The starting design is an antibody Fv, made of heavy-chain (HC) and light-chain (LC) variable domains, set against a bacterial toxin of the BrnT family.

Target: MPLTFEWDANKARTNLAKHGIGFEEASTVFGDNLSLTILDPLHSEMEDRFVTIGTSHRGKLLVVVHTERGENMRIISARPARRREQKSYEEKTSEIQ

Starting design: VH: QVQLQESGPGLVKPSETLSLTCTVSGFSISDDSWHWVRQAPGKGLEWLGVIYYSGDTYYNTPFTSRLTISVDTSKNQFSLKLSSVTAADTAVYYCARRFNSKLDHWGQGTLVTVSS VL: EIVLTQSPDFQSVTPKEKVTITCRASQSVLTQFHWYQQKPDQSPKLLIKHALLLQSGIPSRFSGSGSGTDFTLTINSLEAEDAATYYCQQSYNYPFTFGQGTKLEIK

All structures and outcomes here are computed, not measured, so real binding may differ. Numbering runs sequentially along each chain rather than following an antibody scheme.

The Fv's CDR-H3 loop sits against an acidic patch formed by target Glu68 and Glu71, while CDR-H2 meets target Asn33. The LC loops cover strand residues of the target, including Leu36, Thr37 and Phe50. Each round is judged against the incumbent, the best design so far.

## Round 1: LC Q32F + L53F

Due to LC Q32F + L53F, the predicted interaction is severely undermined. LC Gln32 rests on target Thr37, and LC Leu53 on target Asp48 and Phe50. Phenyl rings may be too bulky here, but the variant cannot be placed reliably, and neither swap can be blamed alone. The incumbent stays.

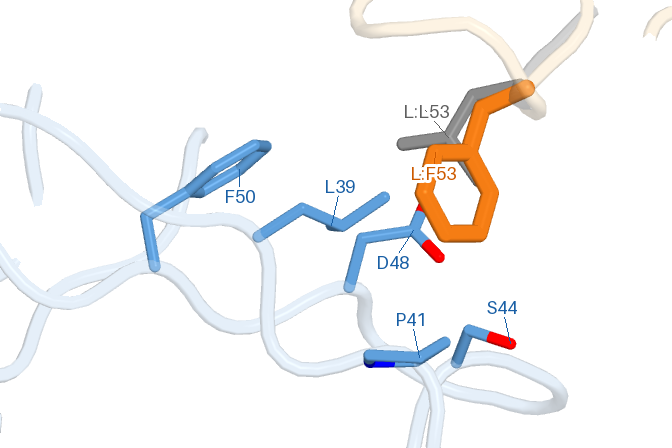
LC L53F, overlaid on the earlier pose near target Leu39, Asp48 and Phe50, with the old side chain gray, the new one orange and target residues blue. Each close-up shows one of several predicted models, with close polar atoms joined by dashes; the description keeps to bonds found in a majority of the models.

## Round 2: HC S30D + F99V

Given HC S30D + F99V, the binder is predicted to bind far worse, so both swaps are dropped. HC Ser30 only grazes target Pro2, whereas HC Phe99 lies against target Glu68, Glu71, Asn72 and Met73. Losing that ring is a plausible cause, though the swaps come together and the new pose is uncertain.

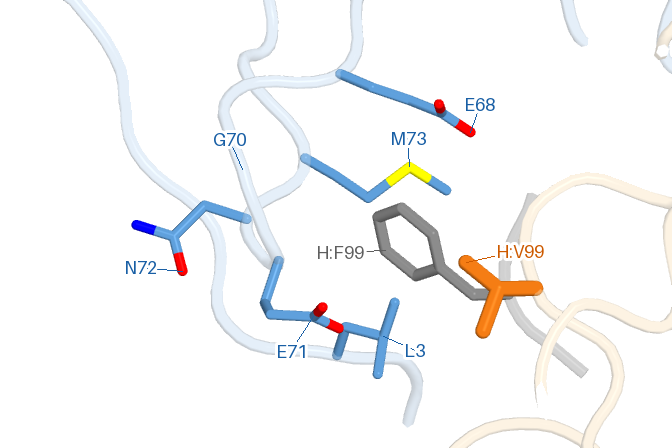
HC F99V beside target Glu68, Glu71, Asn72 and Met73.

## Round 3: LC H50R

With LC H50R, predicted binding goes down sharply, and histidine is kept. LC His50, in CDR-L2, leans on target Phe50. A long, charged arginine may suit this aromatic neighbor poorly, but there is no dependable pose to show it.

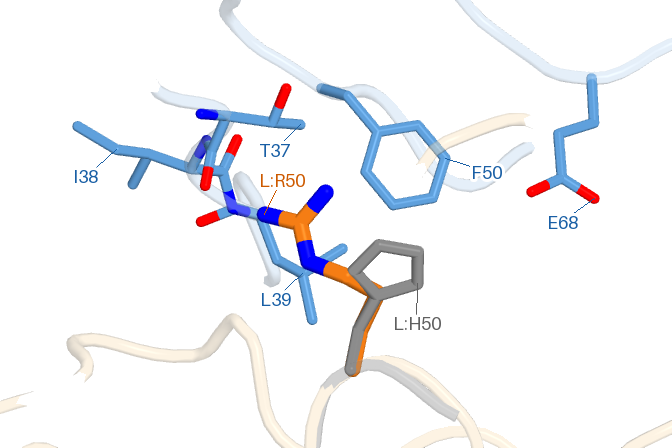
LC H50R, overlaid on the earlier pose near target Leu39 and Phe50.

## Round 4: HC K102Y

Per the prediction, HC K102Y appears to be neutral, leaving the incumbent in place. The lysine's salt bridge to target Glu68 gives way to a hydrogen bond and packing against the same residue, which may compensate for the lost charge.

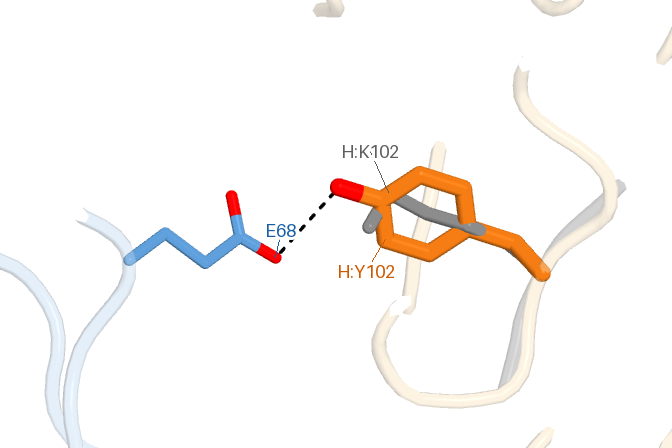
HC K102Y next to target Glu68.

## Round 5: HC Y52F

Due to HC Y52F, the modelled interaction is reinforced, and the variant becomes the incumbent. Either ring rests on target Asn33 from CDR-H2, while HC Phe99 loses touch with target Asn72. These contacts do not explain the gain; perhaps the hydroxyl was costly to shield from water.

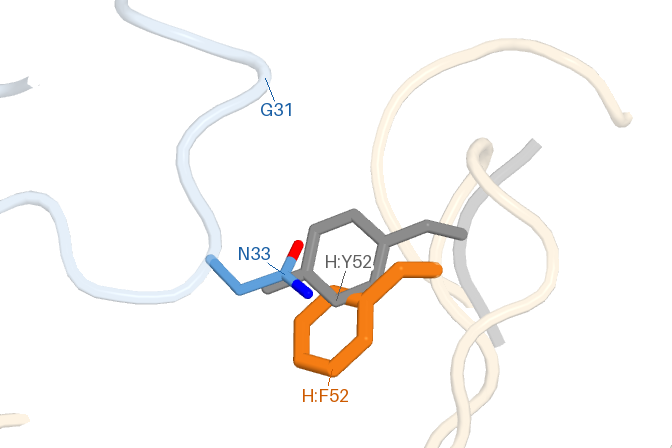
HC Y52F near target Gly31 and Asn33.

## Round 6: HC S30R

If the binder is given HC S30R, it is expected to bind no differently. This CDR-H1 serine has no consistent partner in the incumbent, and arginine merely brushes target Pro2, suggesting a peripheral position. Serine stays.

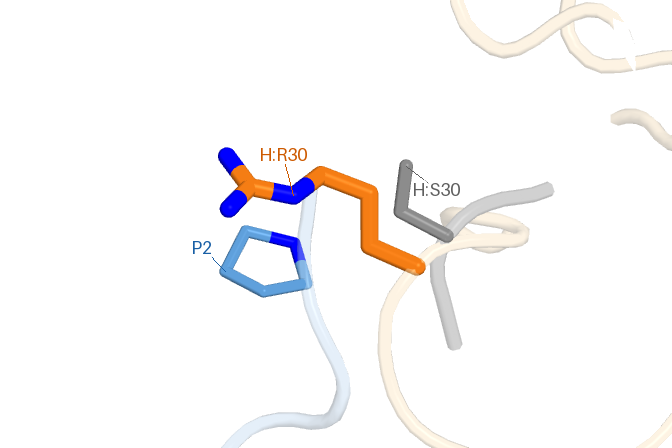
HC S30R near target Pro2.

## Round 7: HC Y53F + N100F

With HC Y53F + N100F, expected binding falls steeply, and the pair is discarded. HC Tyr53 touches target Met1, Pro2 and Gly31. HC Asn100 hydrogen-bonds to target Glu68 and nestles against it and Met73. Both swaps remove polar groups, but their effects cannot be separated, and no trustworthy pose emerges.

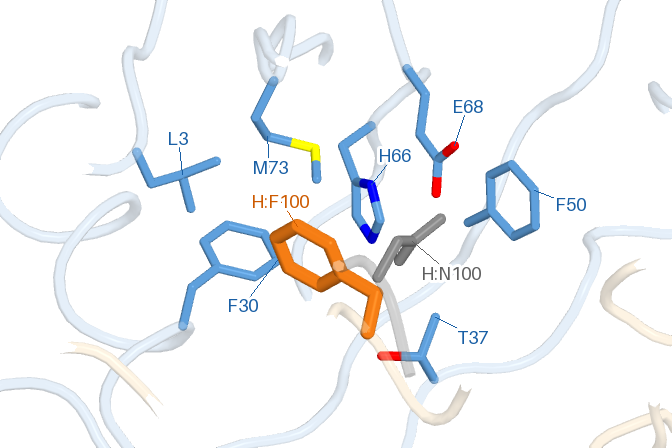
HC N100F among target Phe50, His66, Glu68 and Met73.

## Round 8: LC Q32E

In the prediction, LC Q32E appears to boost binding, and it joins the incumbent. Glutamate preserves glutamine's packing on target Thr37 and the hydrogen bond to its backbone. It adds contact with target Leu36 and a salt bridge to target Lys92, so the benefit probably comes from a complementary charge in nearly the same shape. Elsewhere, HC Ser28 gains a backbone-to-backbone hydrogen bond with target Met1.

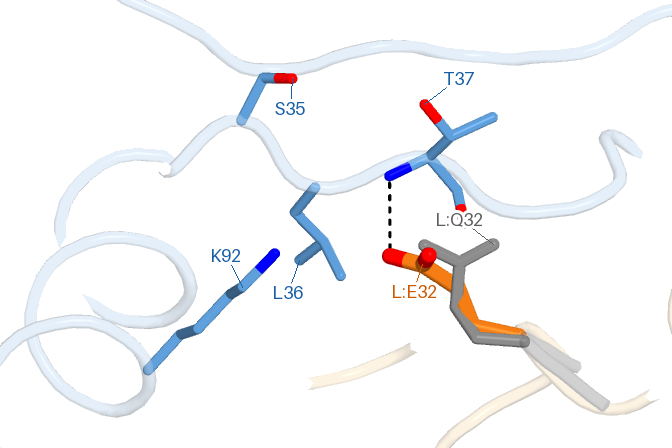
LC Q32E with target Leu36, Thr37 and Lys92.

## Round 9: LC Q27H

With LC Q27H, the computed interaction is essentially undisturbed, so glutamine remains. Histidine keeps the hydrogen bond to target Glu95 and also lies against it, while the link from HC Ser28 to target Met1 disappears. The two side chains seem to do similar work.

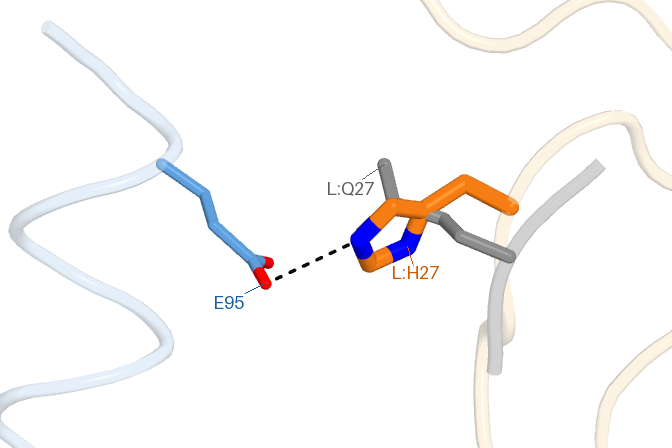
LC Q27H beside target Glu95.

## Round 10: HC S101Y + LC E32T

Given HC S101Y + LC E32T, the binder is predicted to bind worse, and the incumbent holds. HC Ser101 scarcely reaches target Thr37; tyrosine meets target Phe30, Thr37 and Thr52 and hydrogen-bonds to Ser35 and Thr37. LC Thr32 keeps the bond to the target Thr37 backbone but loses glutamate's packing and its salt bridge to target Lys92.

Elsewhere, HC Phe99 trades target Leu3 for Asn72, and HC Ser28 and Asp56 lose hydrogen bonds to the target. The losses may outweigh the gains, though neither swap is tested alone.

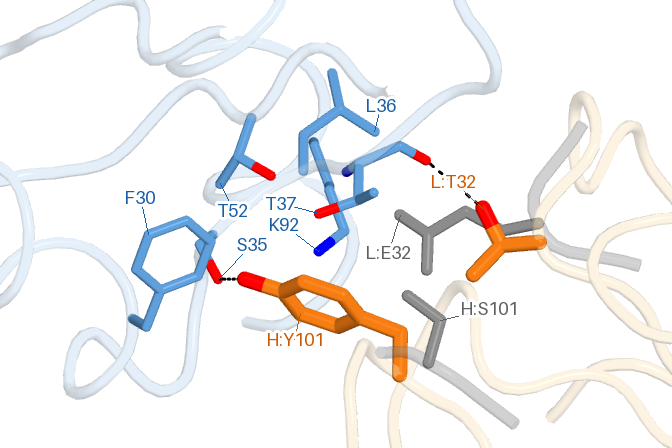
HC S101Y + LC E32T among target Phe30, Ser35, Thr37 and Lys92.

## Round 11: LC Y92T

Predicted binding goes down with LC Y92T, which is rejected. This CDR-L3 position keeps its backbone hydrogen bond to target Lys92 but no longer presses against target Leu36 and Lys92. Threonine is probably too short to cover that surface.

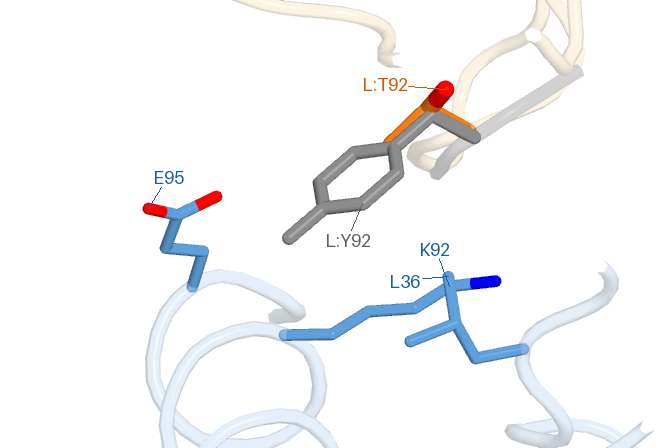
LC Y92T near target Leu36 and Lys92.

## Round 12: HC N100Y

As modelled, HC N100Y appears to compromise binding badly, so asparagine stays. Tyrosine still touches target Glu68 and Met73, reaches target Phe50 and His66, and hydrogen-bonds to His66 and the Thr67 backbone. However, the hydrogen bond to target Glu68 is gone. That loss, or crowding, may explain why broader contact fails to help.

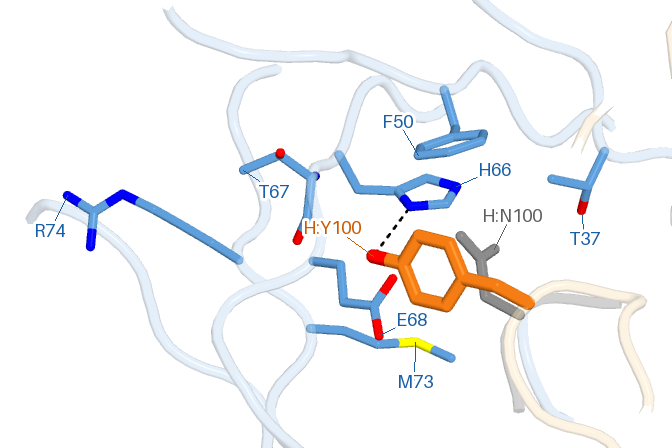
HC N100Y among target Phe50, His66, Thr67, Glu68 and Met73.

## Round 13: LC Y92E

Due to LC Y92E, the predicted interaction is greatly weakened, and tyrosine is retained. Only the position's backbone hydrogen bond to target Lys92 survives. LC Leu30 also loses target Leu36, and LC Glu32 loses its bond to the target Thr37 backbone. Beyond removing the ring, placing another acid near LC Glu32 may unsettle the patch.

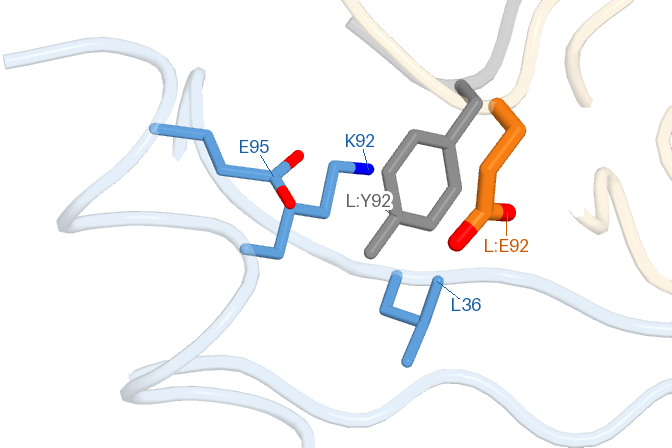
LC Y92E near target Leu36, Lys92 and Glu95.

## Round 14: HC F27V

If given HC F27V, the binder is expected to bind about as well, and the incumbent stands. Phenylalanine lies against target Pro2 and Leu3, whereas valine finds no lasting contact. The bond from HC Ser28 to target Met1 also goes, so these contacts seem dispensable.

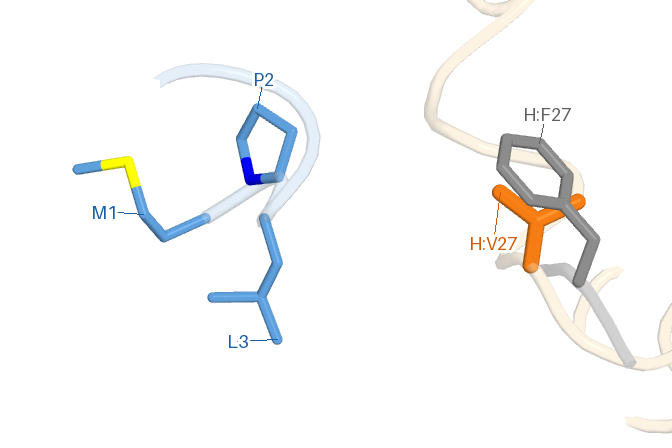
HC F27V near target Met1, Pro2 and Leu3.

## Round 15: HC K102D

With HC K102D, computed binding drops a long way, so lysine is kept. The salt bridge to target Glu68 becomes a close approach of negative charges. Since uncharged tyrosine is tolerated here, repulsion is a likelier cause than the missing bridge.

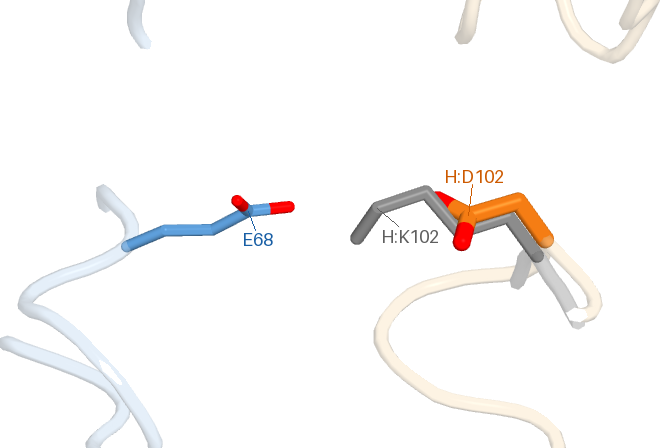
HC K102D next to target Glu68.

## Round 16: HC S101K + LC N93R

Per the prediction, HC S101K + LC N93R appears to improve binding, and both swaps enter the incumbent. Where serine hardly met target Thr37, HC Lys101 rests on it and hydrogen-bonds to the target Ser35 backbone, despite nearing the like charge of target Lys92. LC Arg93 gives up asparagine's contact with target Ile96, lies along target Lys92 and hydrogen-bonds to the backbone of Glu91 and Lys92.

Hydrogen bonds from HC Asp56 to target Asn33 and from LC Gln27 to target Glu95 are lost. Long donors reaching the target's backbone may more than repay this, but the credit belongs to the pair.

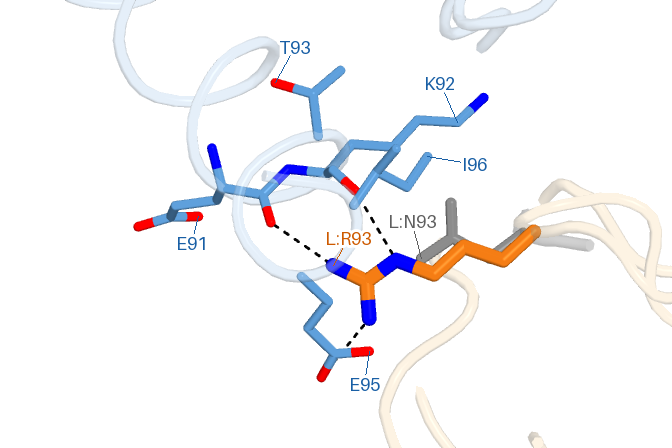
LC N93R with target Glu91, Lys92 and Ile96.

## Round 17: HC D31S

With HC D31S, the expected interaction is little changed, and the swap is not adopted. Serine still touches target Pro2 but loses aspartate's packing on target Leu3 and the hydrogen bond to its backbone. HC His105 loses its bond to target Glu71, while HC Asp56 and Tyr58 regain contact with target Asn33, possibly evening things out.

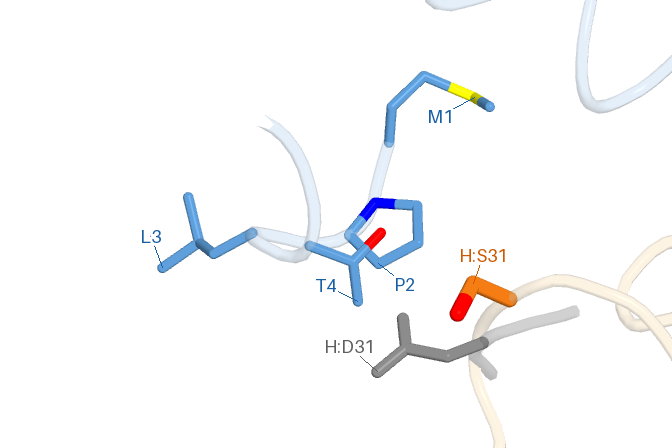
HC D31S near target Pro2 and Leu3.

## The resulting design

The best design overall carries HC Y52F + S101K and LC Q32E + N93R. It is predicted to bind far better than the start, with a confidently modelled interface.

Final design: VH: QVQLQESGPGLVKPSETLSLTCTVSGFSISDDSWHWVRQAPGKGLEWLGVIFYSGDTYYNTPFTSRLTISVDTSKNQFSLKLSSVTAADTAVYYCARRFNKKLDHWGQGTLVTVSS VL: EIVLTQSPDFQSVTPKEKVTITCRASQSVLTEFHWYQQKPDQSPKLLIKHALLLQSGIPSRFSGSGSGTDFTLTINSLEAEDAATYYCQQSYRYPFTFGQGTKLEIK

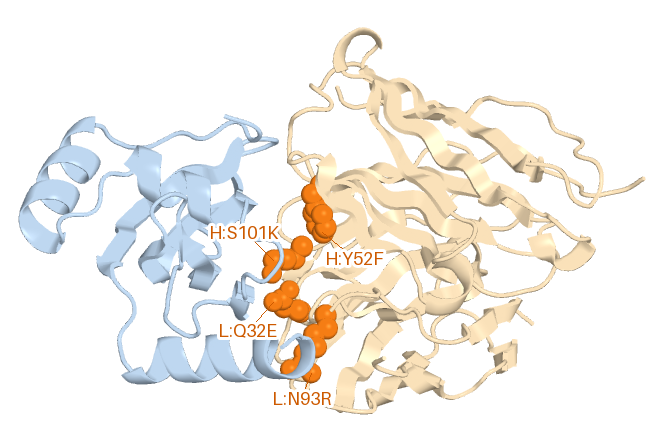
The final complex, with the target pale blue, the binder pale orange and side chains that differ from the start as orange spheres.

## What this target wants

At the target's acidic patch, the predictions favor a small polar residue at HC 100 and a hydrogen-bond donor, charged or not, at HC 102. The ring of HC Phe99 is probably worth keeping, and HC Arg97 and LC Lys49 supply further salt bridges.

Around target Leu36, Thr37 and Lys92, they favor glutamate at LC 32, an aromatic ring at LC 92 and, taken together, long basic side chains at HC 101 and LC 93. Phenylalanine is preferred to tyrosine at HC 52, while HC 27, 30 and 31 and LC 27 tolerate the single swaps tried.

The predictions argue against an acid at HC 102, a bulky aromatic at HC 100, arginine at LC 50 and removing the ring at LC 92.